Mutating a minibinder against a Bet v I/major latex protein domain

The target is a Bet v I/major latex protein domain-containing protein from Caryophyllales.

Target sequence, possibly a single domain: MGVSTYTVVDEASSVAPARLFKALCLDNHNVFPTVTPQVIKSIDFVEGDSTVVGCVKQFNFAEGVPYKYLKSKVNELDVENYYVKYTTFEGDVLGDVLDCVVYEAKIEPNGSGSHYKLTAHFHAKGDAVLSKDDAETGLQSMQMSYKAIEEYLCNNPQACT

Starting binder: SRFVRVYADGKLVIEIDLETGEITLNEEILLGLSPKEVWKHFPKAFELILENAKPEELRHIPSFLERMAEFQRKLREQ

Modelled complex:
Amino acid sequence: MGVSTYTVVDEASSVAPARLFKALCLDNHNVFPTVTPQVIKSIDFVEGDSTVVGCVKQFNFAEGVPYKYLKSKVNELDVENYYVKYTTFEGDVLGDVLDCVVYEAKIEPNGSGSHYKLTAHFHAKGDAVLSKDDAETGLQSMQMSYKAIEEYLCNNPQACT
Amino acid sequence: SRFVRVYADGKLVIEIDLETGEITLNEEILLGLSPKEVWKHFPKAFELILENAKPEELRHIPSFLERMAEFQRKLREQ
Repeated sequence: MGVSTYTVVDEASSVAPARLFKALCLDNHNVFPTVTPQVIKSIDFVEGDSTVVGCVKQFNFAEGVPYKYLKSKVNELDVENYYVKYTTFEGDVLGDVLDCVVYEAKIEPNGSGSHYKLTAHFHAKGDAVLSKDDAETGLQSMQMSYKAIEEYLCNNPQACT
Repeated sequence: SRFVRVYADGKLVIEIDLETGEITLNEEILLGLSPKEVWKHFPKAFELILENAKPEELRHIPSFLERMAEFQRKLREQ
């Protein structure tokens, strides 16, 4: 079983850490469908009713996306230090190649803004090999969502305060 | 105007004017691809936007996402 590790995001942001962490993690079930409805139609809790360790969220993709849904479980959460580890463990995004994808997200204060790092660990099934193109497409899609949300927060100073 | 361009097999399939946000698709080529194959080209175009756009030009991101989703729906309906 092979694990491939990629950096999805590693960028400075003018958005304060608490706002950024709330939008990307704690309240993403409201933020993503609001800001990127063309990609994420809705996010539902399928286990739990708030973002805590052990909660499971189902991300339902919009009609134009070539995937239906994914499920993600929060494995570790440190709100004080802006850290979350979560696992996409179900969904047609995994295809026949992946068992799961484990993500680690960390935000560090950077002046009045932030430095955001998101790392993805792709766990391949058996001897399956994840193509570079498929990995890049997945990473780039997540990069698109991040930048849309960051831009939204910059243009709406009262959001996620 | 400044452009970013994505090619499939050496042919231009996506062109984006960074200043206006205008998106031109080679639909003849793109309609011949599966939705998952097309999905590879749109995120690539987005990567090029991020690498080349000025900060104020990032305001076009929602329009890009909408155009991407619209075209993917068209592929699924054919």

All structures and outcomes here are computed predictions, and none has been checked by experiment.

The first candidate carries Ala69→Leu in the binder's third helix, where alanine rests against target Gln38. Predicted binding is weaker. The complex has no reliable arrangement, so the cause is uncertain, but leucine may be too bulky beside this target loop.

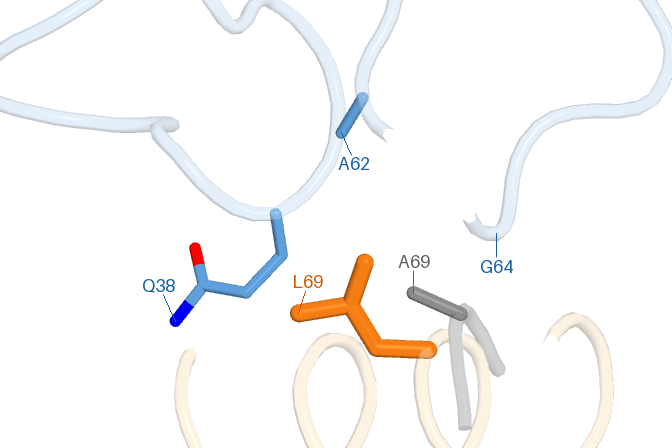
Ala69→Leu laid onto the earlier pose, with the old side chain gray, the new one orange and target Gln38, Ala62 and Gly64 blue. The close-ups each come from a single predicted structure, whose polar contacts are dashed; only those that persist from model to model count as bonds in the text.

Phe46→Trp, in the second helix, enlarges a ring that lies against target Met144 and Lys147. This weakens predicted binding and leaves the binder's placement uncertain. The space along those two long side chains may suit a single ring better.

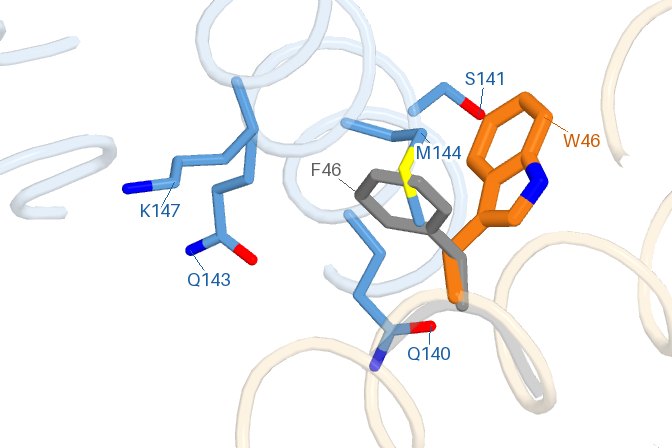
Phe46→Trp near target Gln140, Met144 and Lys147.

Next, Phe46→Ile changes the same ring, together with Leu58→Tyr at a third-helix position that grazes target Glu151. The pair is predicted to bind more weakly than the start. No dependable pose emerges. Losing the flat aromatic face could matter, but this candidate cannot separate the two mutations.

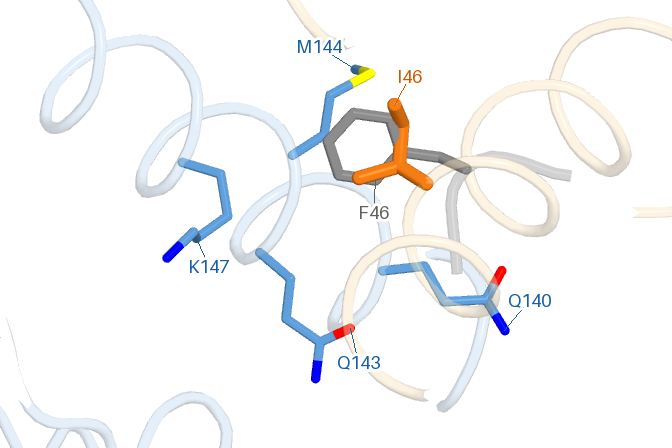
Phe46→Ile near target Gln143, Met144 and Lys147.

Pro35→Trp replaces a second-helix proline that only brushes target Pro66. Modelled binding weakens, with no clear docking geometry. Tryptophan may crowd the target loop, or proline may help shape this end of the helix.

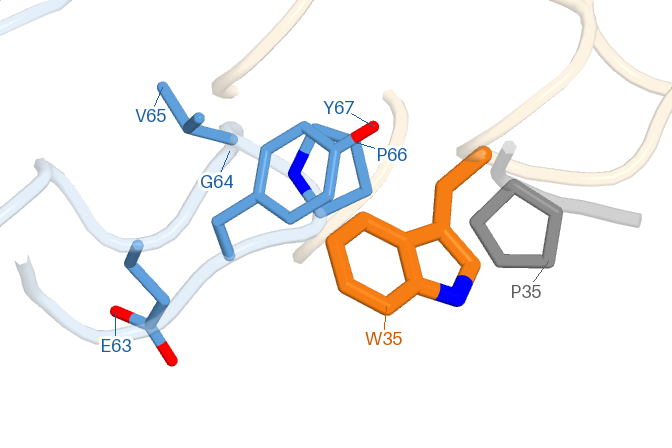
Pro35→Trp beside the target loop from Glu63 to Tyr67.

Trp39→Phe comes with Gln72→Glu. The binder's tryptophan sits against target Val65 and Pro66 and hydrogen-bonds to Ser141, while its glutamine meets target Gly64. The result is weaker predicted binding, without a trustworthy pose. Phenylalanine cannot donate that hydrogen bond, and glutamate brings negative charge near target Glu63, so either could be responsible.

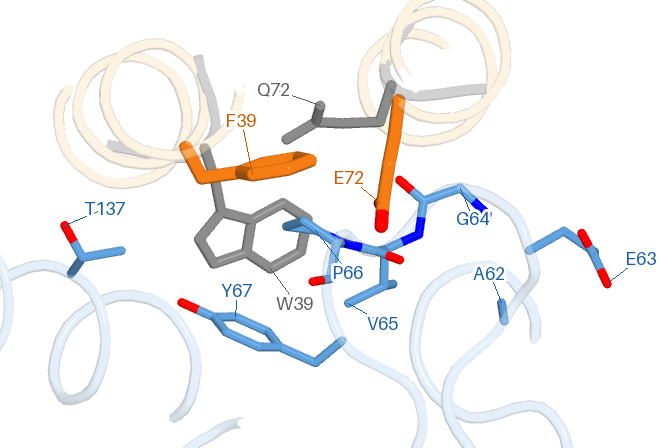
Trp39→Phe and Gln72→Glu laid onto the earlier pose, near target Glu63, Gly64, Val65 and Pro66.

Lys44→Arg and Phe64→Gln alter binder residues in light contact with target Gln140 and Met144, respectively. Predicted binding is weaker, and the start remains the best design so far. The new contacts are uncertain, though a polar replacement for phenylalanine might loosen the binder's own packing.

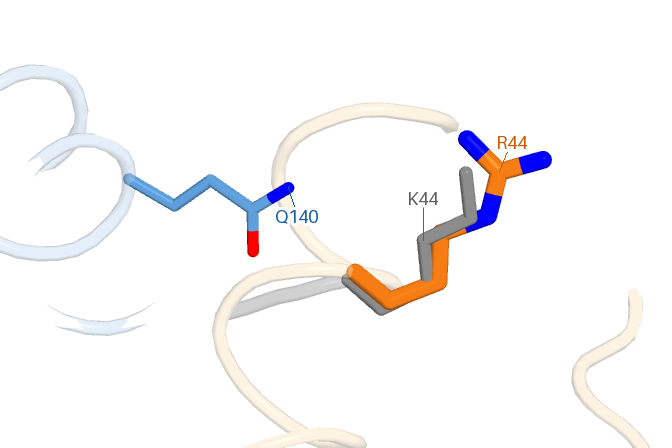
Lys44→Arg laid onto the earlier pose, beside target Gln140.

Pro43→Phe changes a second-helix residue lying against target Gln140. Predicted binding is far stronger, making this the best design so far. The ring reaches target Gln140, Gln143 and Met144. Binder Trp39 gains contact with target Gly64 and a hydrogen bond to Gln140, while binder Lys40 and Glu47 let go of target Thr137 and Gln140, respectively. Added nonpolar contact may help, as may removing proline, which cannot donate a helical backbone hydrogen bond.

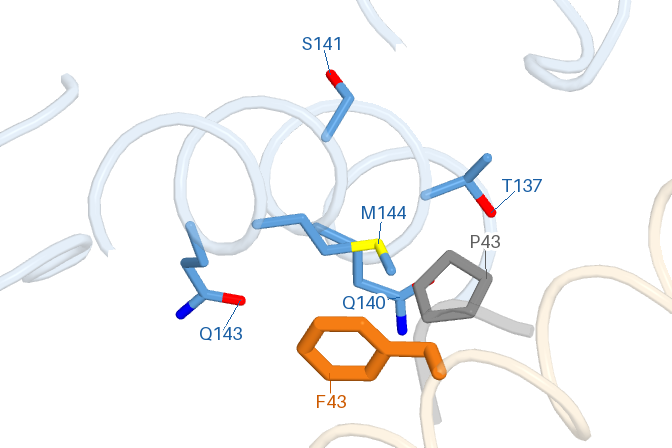
Pro43→Phe among target Gln140, Gln143 and Met144.

With Phe43 carried forward, Glu47→Gln removes the charge from a binder residue that now has no lasting target contact. Predicted binding is essentially unchanged, and the mutation is dropped. Glutamine finds no partner either, which may explain the indifference, although binder Glu66 loses contact with target Gln38.

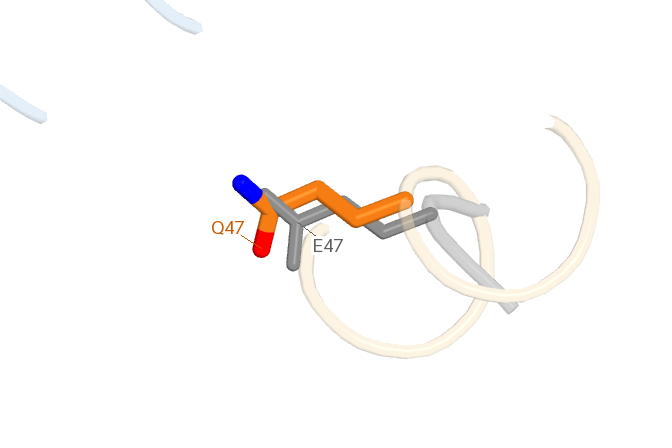
Glu47→Gln, with no target residue close enough to draw.

Two third-helix mutations follow: Pro55→Asn, at a site without steady target contact, and Ala69→Gln, where alanine now skims target Gln38 and Gly64. Binding is predicted to be far weaker. Binder Asn55 stays unengaged, Gln69 presses on target Gln38, and binder Trp39 loses target Gly64. Crowding at position 69 would fit the earlier leucine result, but position 55 could also contribute.

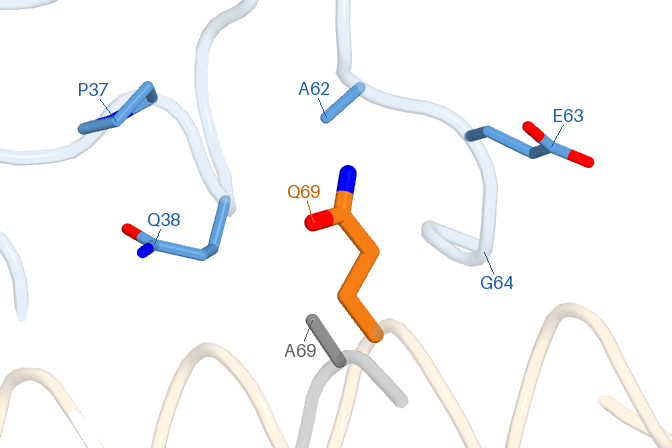
Ala69→Gln near target Pro37, Gln38 and Gly64.

Leu58→Phe puts a ring where the binder just reaches target Glu151. The prediction shows about the same binding, so leucine stays. Binder Lys36 gains contact with target Tyr67, but the new ring still only grazes Glu151 and probably buries little surface.

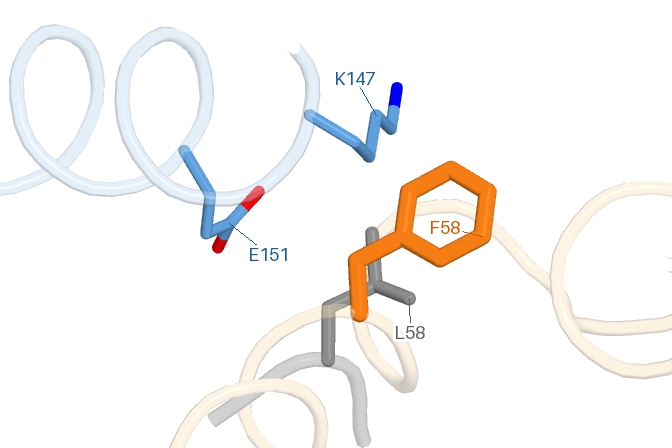
Leu58→Phe beside target Lys147 and Glu151.

Leu65→Val shortens a third-helix side chain that touches both target Gln38 and Met144. Predicted binding becomes far weaker, and the binder has no well-defined placement. Valine probably cannot bridge the target's loop and helix as leucine does, and it is also less favorable in a helix.

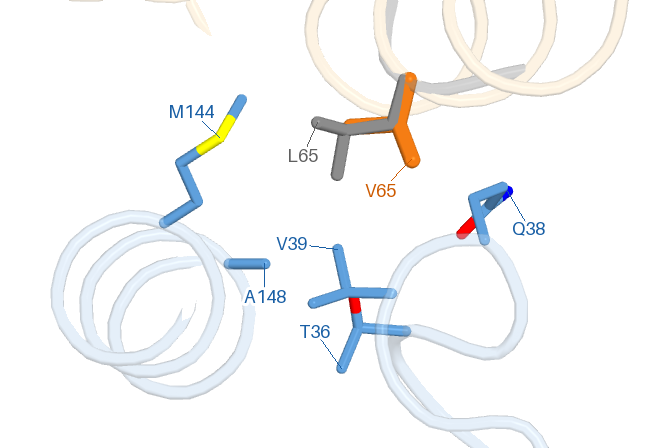
Leu65→Val laid onto the earlier pose, near target Gln38, Val39 and Met144.

Phe43→Val trades the ring contacting target Gln140, Gln143 and Met144 for a small branched group. This gives far stronger predicted binding and becomes the best design so far. Valine nestles against target Gln140 and Ser141. Binder Trp39 exchanges target Gly64 for Val39 and moves its hydrogen bond from Gln140 back to Ser141. Binder Glu47 again hydrogen-bonds to target Gln140, though binder Lys36 loses a salt bridge to target Asp134. Valine plausibly keeps the benefit of replacing proline while giving its neighbors more room than phenylalanine does.

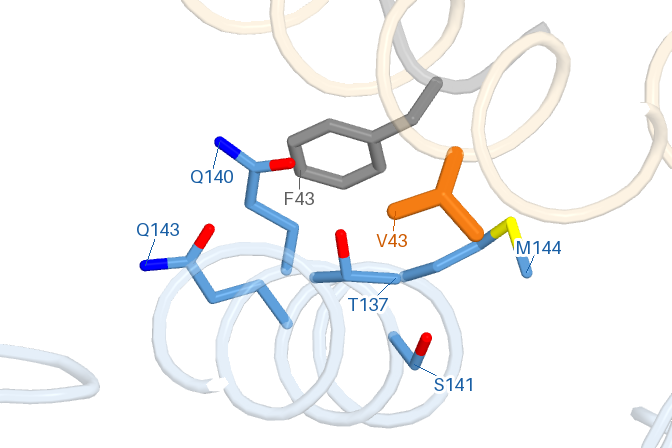
Phe43→Val near target Gln140, Ser141 and Met144.

On the Val43 design, Leu75→Lys adds charge at a third-helix position with no persistent target contact. Predicted binding holds about level, and the mutation is not kept. Lysine also finds no partner on the target, so its charge probably matters little.

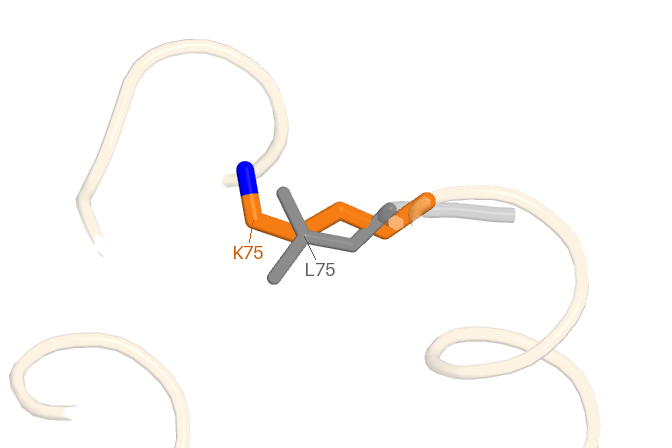
Leu75→Lys, with no target residue within drawing range.

Tyr7→Phe, at a first-strand site that does not engage the target, is paired with Glu47→Gln, where glutamate now touches and hydrogen-bonds to target Gln140. Predicted binding is stronger, and both mutations enter the best design so far. Binder Gln47 keeps the contact without the hydrogen bond, and Phe7 stays off the interface. These contacts do not explain the gain. The earlier neutral Glu47→Gln result comes from the Phe43 design, so it cannot settle which mutation helps here.

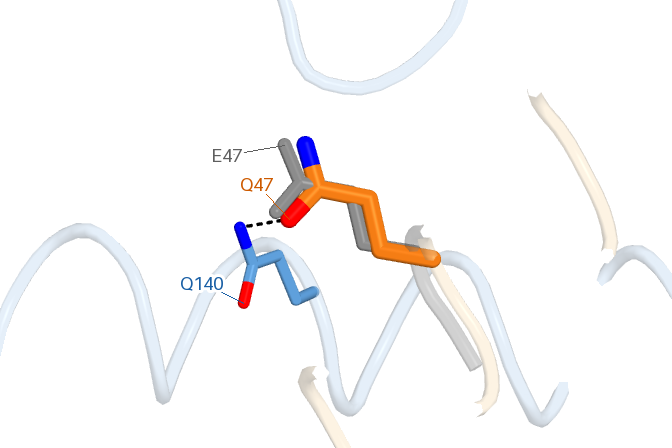
Glu47→Gln beside target Gln140.

Leu58→Tyr now appears alone, replacing a leucine that lightly touches target Lys147 and Glu151. There is little change in predicted binding, and leucine is retained. Tyrosine lies more fully against both residues, but binder Trp39 loses its hydrogen bond to target Ser141, perhaps cancelling the benefit. This tolerance points toward Phe46→Ile as the problem in the earlier pair, although the surrounding design differs.

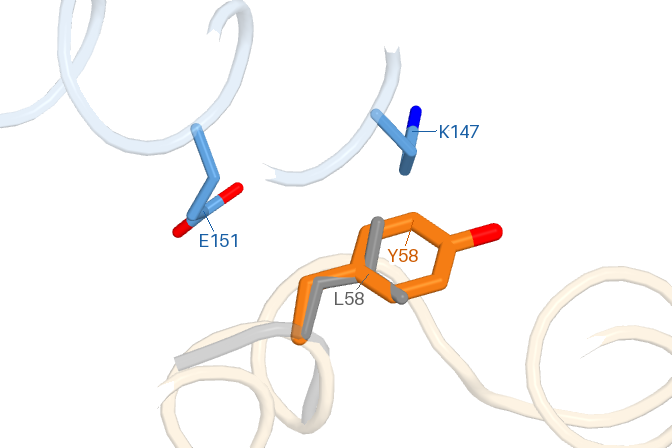
Leu58→Tyr beside target Lys147 and Glu151.

Gln47→Phe and Arg59→Asp replace a binder glutamine resting on target Gln140 and a third-helix arginine brushing target Glu151. Together they make predicted binding far weaker, and neither is kept. Phenylalanine covers target Gln140, Gln143 and Met144, while aspartate just reaches Asn155. However, binder Val43 loses target Ser141, binder Ile61 loses target Ala148, and binder Gln72 loses its hydrogen bond to the target's Gly64 backbone. The ring may push the helices out of position, or the aspartate may be repelled by Glu151.

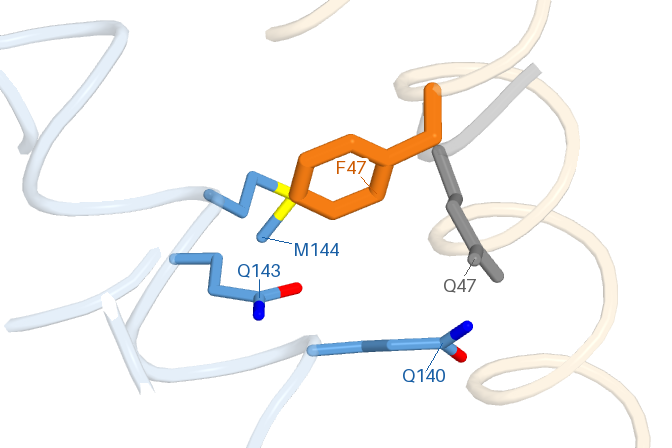
Gln47→Phe near target Gln140, Gln143 and Met144.

Leu33→Lys changes a binder loop residue with no regular target contact. Computed binding stays about the same, so the mutation is left out. Lysine does not engage the target either, which is the likely reason.

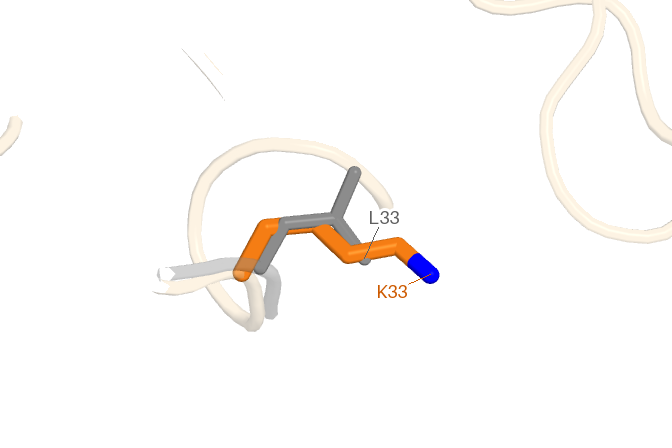
Leu33→Lys, with no target residue near enough to show.

The best design overall carries Tyr7→Phe, Pro43→Val and Glu47→Gln. Its predicted binding is far stronger than that of the start, and its interface is modelled with confidence.

Final binder: SRFVRVFADGKLVIEIDLETGEITLNEEILLGLSPKEVWKHFVKAFQLILENAKPEELRHIPSFLERMAEFQRKLREQ

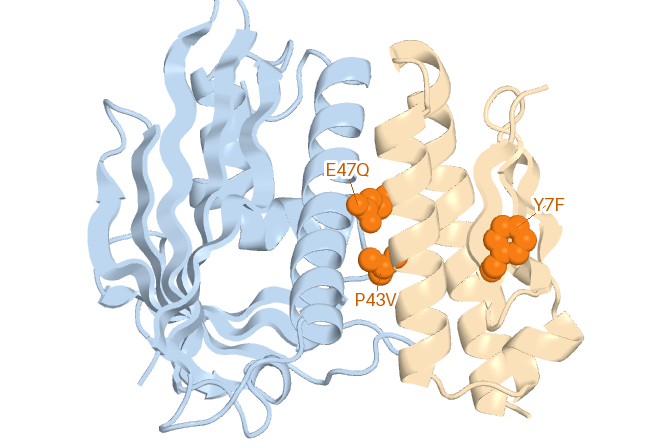
The final complex, with the target pale blue, the binder pale orange and the side chains changed from the start as orange spheres.

The predictions favor two binder helices spanning the target's helix around Gln140 to Ala148 and its loops at Gln38 and Glu63 to Pro66. Binder position 39 appears to suit a large aromatic hydrogen-bond donor: tryptophan touches target Val39, Val65, Pro66 and Met144 and bonds to Ser141. At binder position 43, compact, nonpolar valine does best, ahead of phenylalanine and then proline. Target Met144 is also covered by binder Phe46, Leu65 and Met68, with phenylalanine preferred over tryptophan at 46 and leucine over valine at 65. Small Ala69 suits the spot beside target Gln38.

Around this center, the modelled binder sets Gln47 against target Gln140, Leu50 against Lys147 and Ile61 against Ala148. Its Gln72 hydrogen-bonds to the target's Gly64 backbone, and its Lys40 and Arg76 form salt bridges with target Asp133 and Glu63, respectively.

The predictions argue against proline at binder position 43, shortening 65, and enlarging 46 or 69. Evidence against phenylalanine at 39 or 47 is less direct, since each comes with a second mutation. Rings at 58 and lysines at 33 or 75 offer little. Extra bulk appears useful only when the neighboring side chains can still sit well against the target.